# Design review: a minibinder against a DUF4082 domain

Target, a DUF4082 domain-containing protein from a Saprospiraceae bacterium: MIPKYYFILMLGILFSQCSDENSNPLESPIFSLLQSPGIKIDTVTQAANTWEYGFKFTSLVNGKLSKLGILVPDTGTYKVRLYNLSSNTLLLEQNIASKKVNTESFVSISPIEIATGTNFGVSLVADVFFNVRNANGDVFNFPITKGNIKILSFNEDPCGTNGCPFFPATSVTALIAPCVNIGFTAD

Starting minibinder, 63 residues: MTEREKSFYAQIAALEEKMRELEEENGPITEEFKKSGDKKKKRAWAEYEYAALRIKALERALQ

Structure prediction before any mutation:
Amino acid sequence: MIPKYYFILMLGILFSQCSDENSNPLESPIFSLLQSPGIKIDTVTQAANTWEYGFKFTSLVNGKLSKLGILVPDTGTYKVRLYNLSSNTLLLEQNIASKKVNTESFVSISPIEIATGTNFGVSLVADVFFNVRNANGDVFNFPITKGNIKILSFNEDPCGTNGCPFFPATSVTALIAPCVNIGFTAD
Amino acid sequence: MTEREKSFYAQIAALEEKMRELEEENGPITEEFKKSGDKKKKRAWAEYEYAALRIKALERALQ
């Protein structure tokens, strides 16, 4: 009877298989934001033209961004854009299908390293959106931290179907369009 | 005038109408509304400010 040899072998197999496993939770800061007390969702409005909507963020820790998501009040395929704002660089454009209205749709992306202190922007190019506000009438007071993600601002501009030349410049605090999201995991 | 320009002007007009409606309901919308203890006044300021910001974004894009 040799139970300790099987135990040692099983540990060796587990360690070998877990060399790159990350057990930290997947963080979705916009989902967390929408769970905040006193958030009121407004009636859906279709814009007369296409806007680019999104938020700026930084991470409190190093990690990886492995998912992009949308939450929109229509079906269709929508362009999501990810920017490094510190270098003013468009990192990724990802089309995401909304197959069911008012349902989060996420896709996996090749993981992008997120260094703490670097400013990023994530945006959606769309002609549909919803807004949220504080039910008490207050504006949103940025920055807002959810987990390891510090949301710096929400921004939007009416740049059309090709999107803006850079991340949208118009910062909003009274009503925000939280229709794009990320999936982040701390290292 | 392009279809894009027509769409932008239509959106500006709708936002200006919203701002006018807020002023009809509340009188002039001032910074005191932002700090008010009255939820309705804070909300009116928030909606007025948002409309004004979108008008600025549309006007900038028209240039």

The target site combined strand residues, including Trp51, Arg133 and Glu156, with loop segments at 135–139 and 170–175. The binder met it mainly through helix 3, with some contact from helix 1. All structures and outcomes here were computed, and none was measured experimentally.

Every swap was in the binder, and each mutant was built on and compared with the current lead, initially the starting design.

## The middle and end of helix 3

The sequence containing Ser7Ala + Tyr50Phe was predicted to bind more loosely and had no reliable pose. Ser7 had only grazed the target, whereas Tyr50 had hydrogen-bonded to target Glu156 and packed against Val172 and Leu175. Phenylalanine lacks the hydroxyl for that bond, a plausible cause, though neither swap was tested alone.

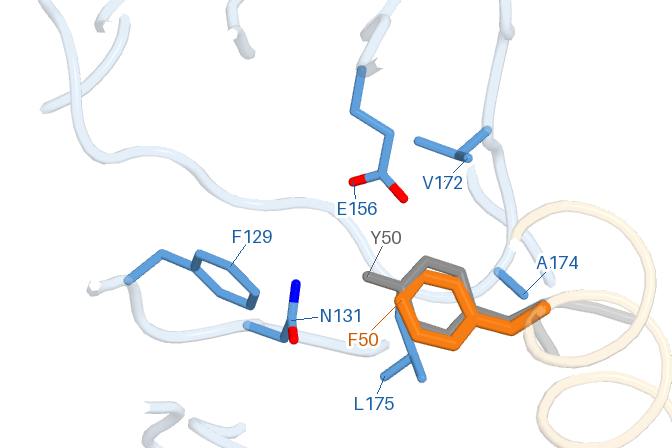
Tyr50Phe near target Glu156, Val172 and Leu175, with the old side chain gray, the new one orange and target residues blue. Throughout, dashed lines are the polar contacts of just the one model drawn; some don't hold up in repeat predictions, and the text doesn't count them.

Leu53Tyr made the modelled binder much less sticky. Leu53 had lightly brushed target Thr170, Ser171 and Val172. The mutant found no dependable placement, perhaps because a large ring did not fit beside that loop.

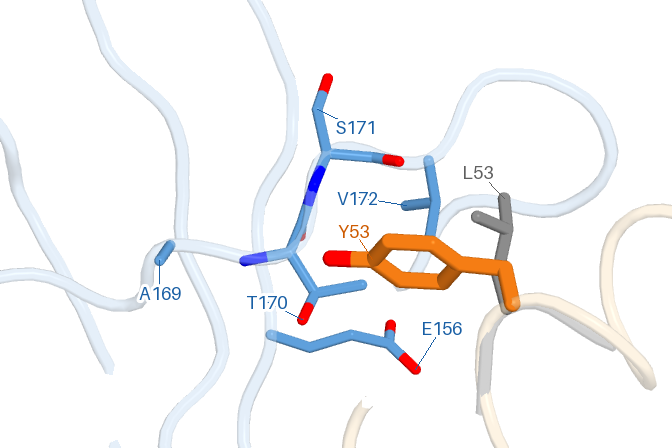
Leu53Tyr, overlaid on the lead's pose, near target Thr170, Ser171 and Val172.

Predicted affinity after Ala57Gly was sharply reduced, and the pose became uncertain. The alanine methyl had rested on target Trp51 and Thr170. Glycine removes that packing and tends to destabilize helices, and either effect could have contributed.

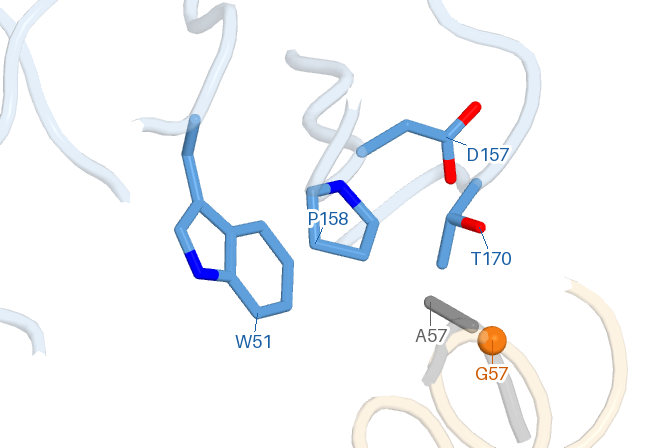
Ala57Gly, overlaid on the lead's pose, near target Trp51 and Thr170.

In silico, the Arg60Met mutant's affinity fell far below the current lead's, with no settled binding mode. Arg60 had formed a salt bridge with target Asp157 and a hydrogen bond with Thr170. Methionine offers neither charge nor a hydrogen-bond donor, which probably mattered.

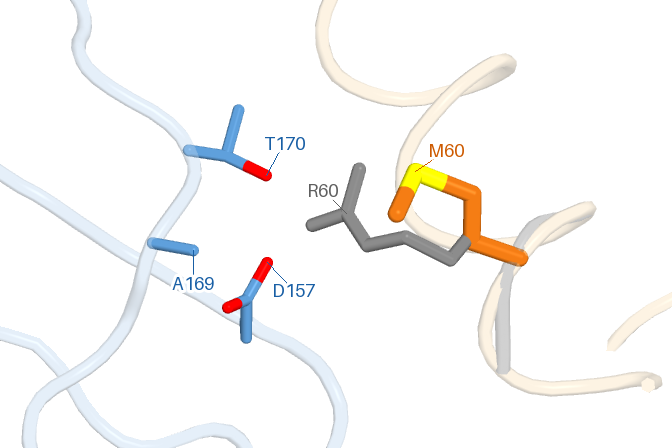
Arg60Met, overlaid on the lead's pose, near target Asp157 and Thr170.

## Along helix 3, from Arg133 to Trp51

The Arg43Gln mutant was predicted to bind far more loosely. Arg43 had packed on target Arg133, close to the like charges of that residue and Lys40. Removing the repulsion might have been expected to help, but no trustworthy pose emerged. The shorter, polar glutamine may have given up useful packing.

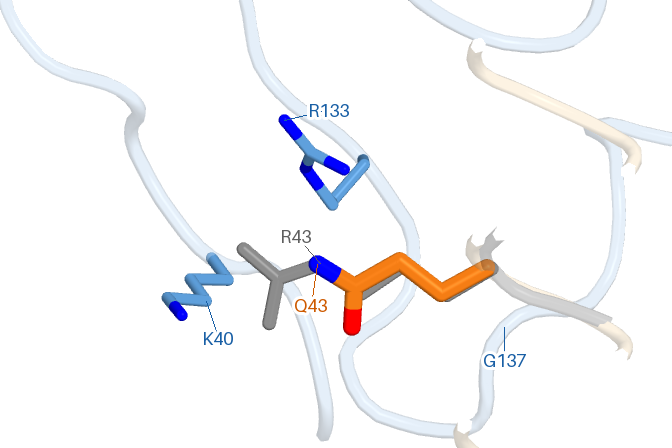
Arg43Gln, overlaid on the lead's pose, near target Lys40 and Arg133.

Lys39Glu left the binder much less sticky in the model, with its position unresolved. Lys39 had lain against target Asn136. Reversing the charge may have introduced repulsion from target Asp138 in the same loop.

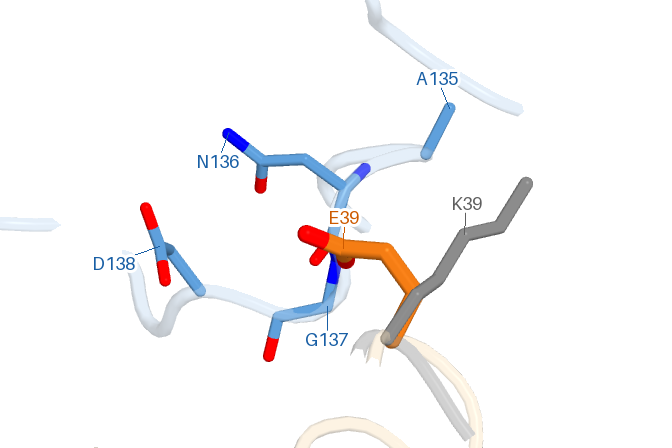
Lys39Glu, overlaid on the lead's pose, near target Asn136 and Asp138.

After Ala57Val + Ala61Ile, computed affinity dropped steeply and no clear pose remained. Ala57 had sat against target Trp51 and Thr170, and Ala61 against Pro158. Both replacements are bulkier and β-branched, so crowding or helix strain was plausible at either position.

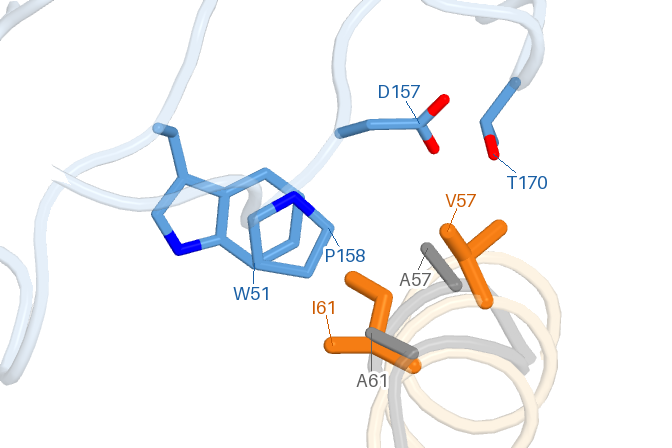
Ala57Val + Ala61Ile, overlaid on the lead's pose, near target Trp51, Pro158 and Thr170.

In silico, Glu47Phe fell well short of the current lead in affinity and could not be placed reliably. Glu47 had packed against target Arg133 and formed a salt bridge with it. Lost charge pairing or the ring's bulk could explain the decline.

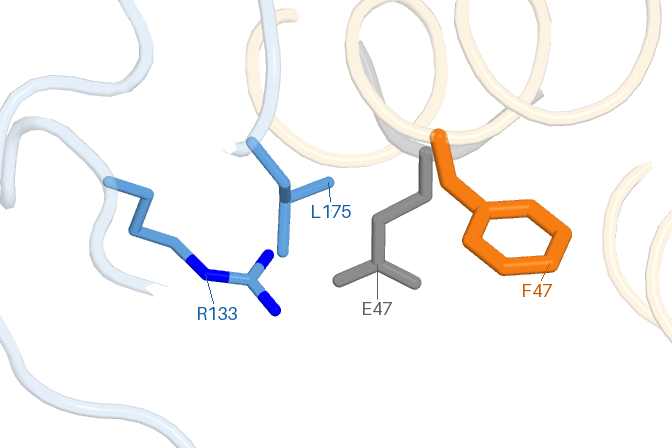
Glu47Phe, overlaid on the lead's pose, near target Arg133 and Leu175.

The sequence containing Arg54Lys + Leu58Phe was predicted to bind less tightly, in an uncertain pose. Arg54 had lain on target Trp51 while pairing with Glu156, and Leu58 had packed on Trp51 and Pro158. Lysine keeps the charge but loses the flat guanidinium group, and phenylalanine needs more room, so either could have spoiled the fit.

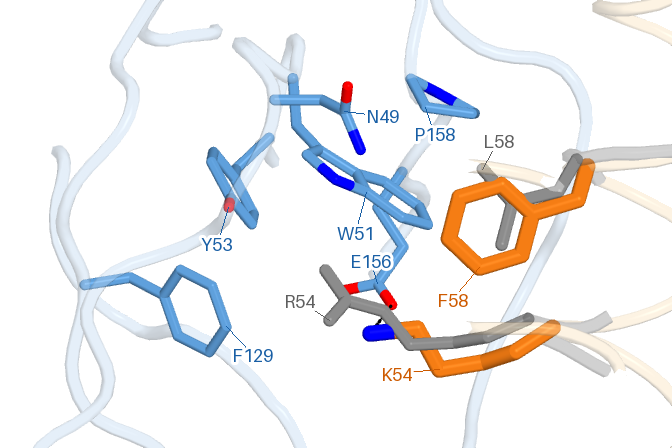
Arg54Lys + Leu58Phe near target Trp51, Glu156 and Pro158.

Glu49Gln + Ala52Leu rendered the modelled binder far less sticky, with no credible pose. Glu49 had only skimmed target Thr173 and Ala174, and Ala52 had made no lasting contact. These contacts did not explain so large a loss.

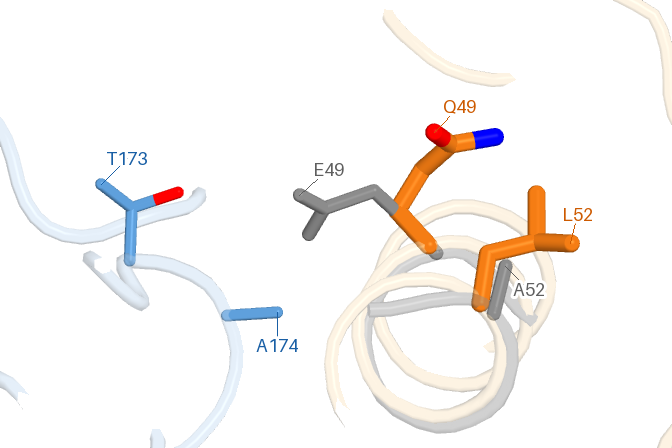
Glu49Gln + Ala52Leu, overlaid on the lead's pose, near target Thr173 and Ala174.

## The target's 135–139 loop and the binder's helix 1

Predicted affinity after Lys39Leu + Ala46Leu was greatly improved, and this mutant became the current lead. Leu39 kept lysine's contact with target Asn136. Ala46 had reached only target Ala174, but Leu46 also packed on Gly137 and Val139. Filling that largely nonpolar space was a likely benefit, although the swaps were not separated.

Elsewhere, binder Tyr50 gained packing and a hydrogen bond with target Asn131, and binder Leu53 settled against Thr170. Binder Glu47 lost its packing and salt bridge with Arg133, and binder Arg60 its salt bridge with Asp157, so neither ion pair appeared indispensable.

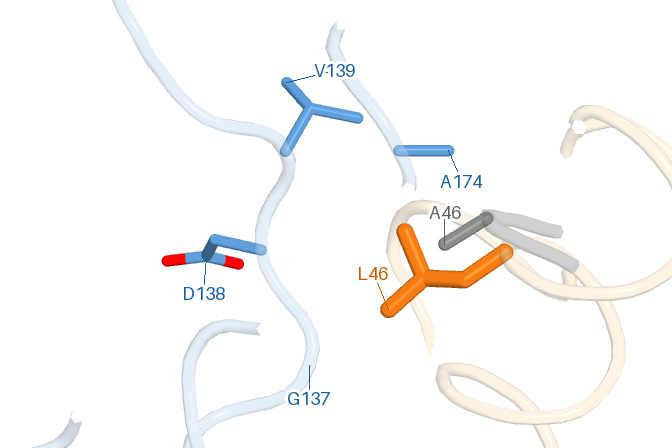
Ala46Leu near target Gly137, Val139 and Ala174.

In silico, the affinity of Ser7Met + Leu46Tyr declined steeply, and the pose was undetermined. Ser7 had made only glancing contact with target Ala48 and Asn49. Tyrosine may have overfilled the space that leucine occupied among target Gly137, Val139 and Ala174, though the methionine could also have contributed.

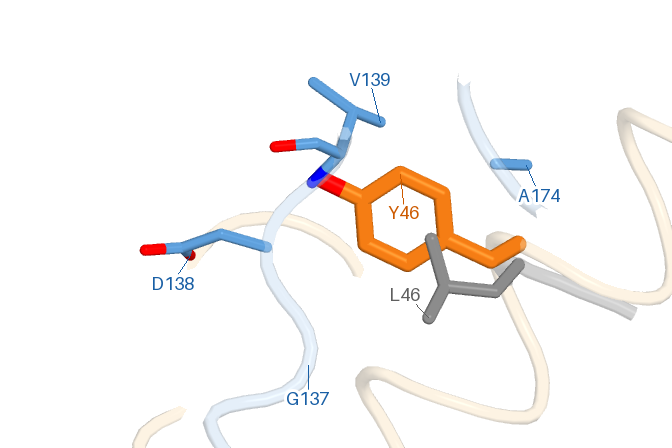
Leu46Tyr, overlaid on the lead's pose, near target Gly137, Val139 and Ala174.

The Ser7Tyr + Gln11Ile mutant was expected to bind much more loosely and gave no convincing pose. In the current lead, Gln11 had packed on target Ala48 and hydrogen-bonded to Trp51. Isoleucine cannot make that bond, and tyrosine added bulk where serine had scarcely met the target. Either change might have been responsible.

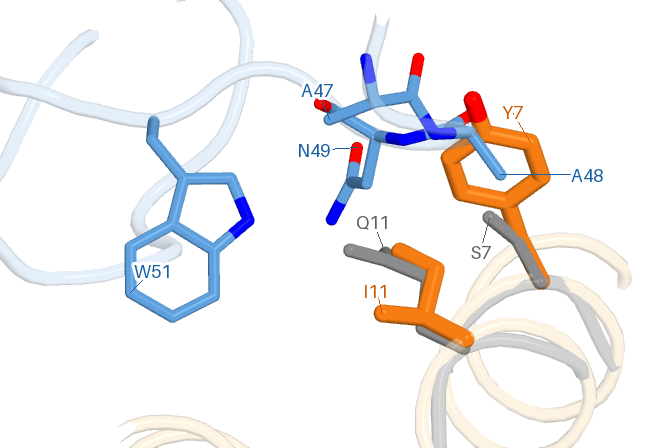
Ser7Tyr + Gln11Ile, overlaid on the lead's pose, near target Ala48, Asn49 and Trp51.

Arg4Glu made the binder stickier in the model and was carried forward. Arg4 had held no steady target contact, and Glu4 merely brushed target Cys159 and Gly160, too little to explain the gain. Glutamate near a helix's N-terminus suits the helix dipole, so the benefit may have been indirect.

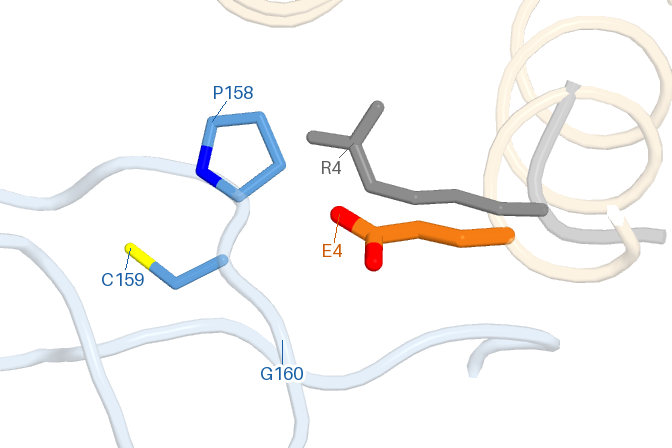
Arg4Glu near target Pro158, Cys159 and Gly160.

Computed affinity after Trp45Met was greatly reduced, with no well-defined pose. Trp45 had packed on target Val139. Methionine is also hydrophobic, so the loss suggested that the size or rigidity of the indole mattered.

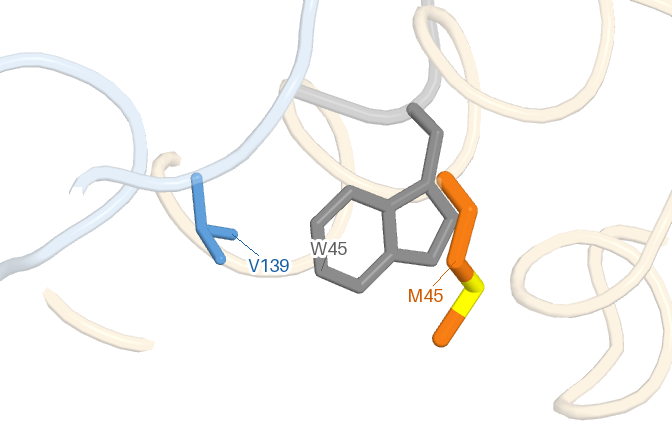
Trp45Met near target Val139.

## The strand face and adjoining loops

In silico, the Arg43Phe + Leu53Thr mutant's affinity improved over the current lead, which it replaced. Arg43 had by then only grazed target Lys40, Arg133 and Ala135, whereas Phe43 packed against these and Gly137. A neutral ring can lie along basic side chains without repelling them, which may explain why this mutant fared better than the glutamine one.

Thr53, like leucine just before it, lightly touched the target's 170–172 segment, and its share of the gain was unknown. Binder Glu47 regained packing on target Arg133, while binder Ala57 lost a contact with Pro158.

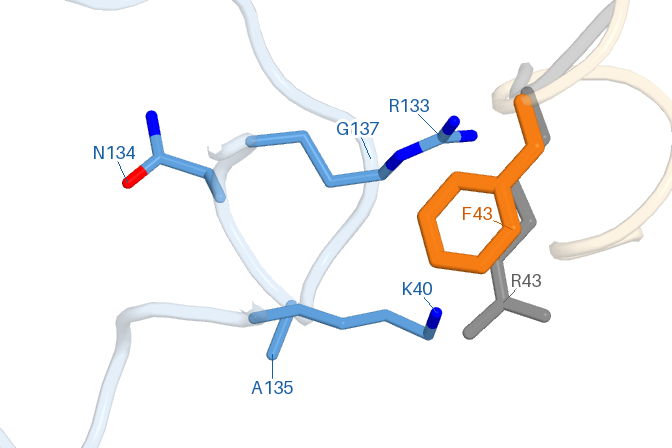
Arg43Phe near target Lys40, Arg133, Ala135 and Gly137.

The sequence containing Gln11Tyr + Arg54Ile was predicted to bind far more weakly and lacked a reliable pose. Gln11 had packed on target Asn49 and hydrogen-bonded to Trp51. Arg54 had packed on target Trp51 and Phe129 and paired with Glu156. Isoleucine cannot supply that charge, and both swaps probably disturbed the fit around Trp51.

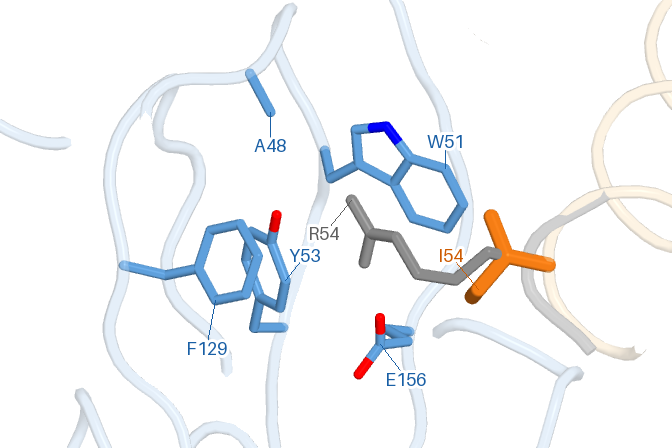
Arg54Ile, overlaid on the lead's pose, near target Trp51, Phe129 and Glu156.

Lys42Ser left the modelled binder about as sticky as before and was not retained. Lys42 had hydrogen-bonded to the backbone of target Asn136, packed on Gly137 and formed a salt bridge with Asp138. Serine kept only the Gly137 contact, suggesting that the polar links added little.

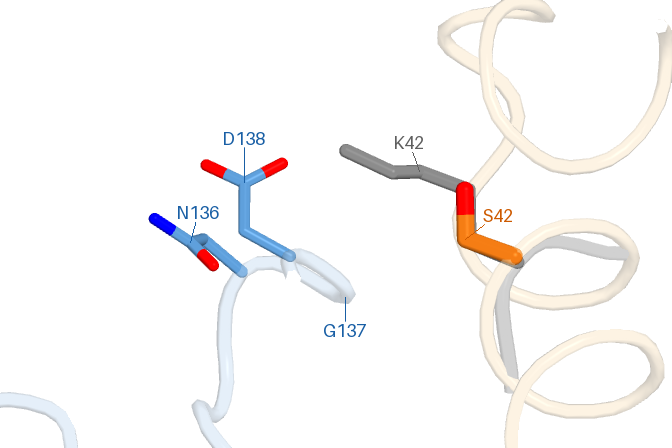
Lys42Ser near target Asn136, Gly137 and Asp138.

## The complete interface

The best design carried Arg4Glu + Lys39Leu + Arg43Phe + Ala46Leu + Leu53Thr. It was predicted to bind far better than the start, with a confidently modelled interface.

Final sequence: MTEEEKSFYAQIAALEEKMRELEEENGPITEEFKKSGDLKKKFAWLEYEYAATRIKALERALQ

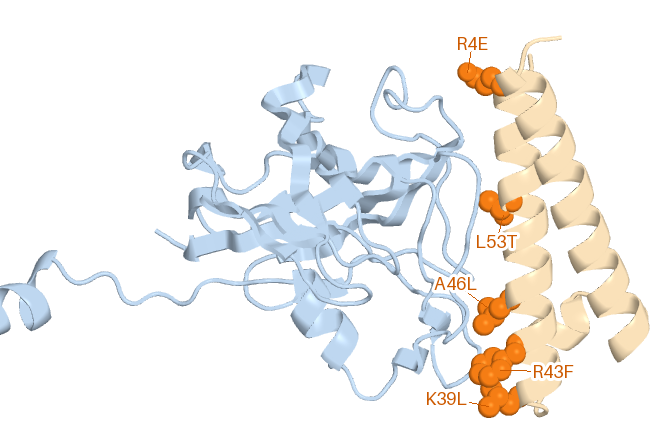
The whole final complex, with the target pale blue, the binder pale orange and side chains that differ from the start as orange spheres.

The predictions favored hydrophobic side chains early in helix 3: leucine at 39 against target Asn136, phenylalanine at 43 over Lys40 and Arg133, tryptophan at 45 on Val139, and leucine at 46 between Val139 and Ala174. Both leucines and the phenylalanine arrived in paired swaps, so their individual contributions remained uncertain.

Further along, the predictions favored matched polar groups: binder Glu47 facing target Arg133, binder Tyr50 bonding to Asn131 and Glu156, binder Arg54 pairing with Glu156, and binder Arg60 bonding to Thr170. Target Trp51 was best served by binder Gln11, Arg54, a small Ala57 and Leu58. Glutamate was preferred at binder position 4, while position 42 tolerated serine.

The models argued against glutamate at 39, glutamine at 43, methionine at 45 or 60, aromatic rings at 47 or 53, and glycine at 57. Paired swaps also counselled caution over added bulk at 7, 52, 57, 58 and 61, tyrosine at 46, and any replacement of Gln11, Tyr50 or Arg54.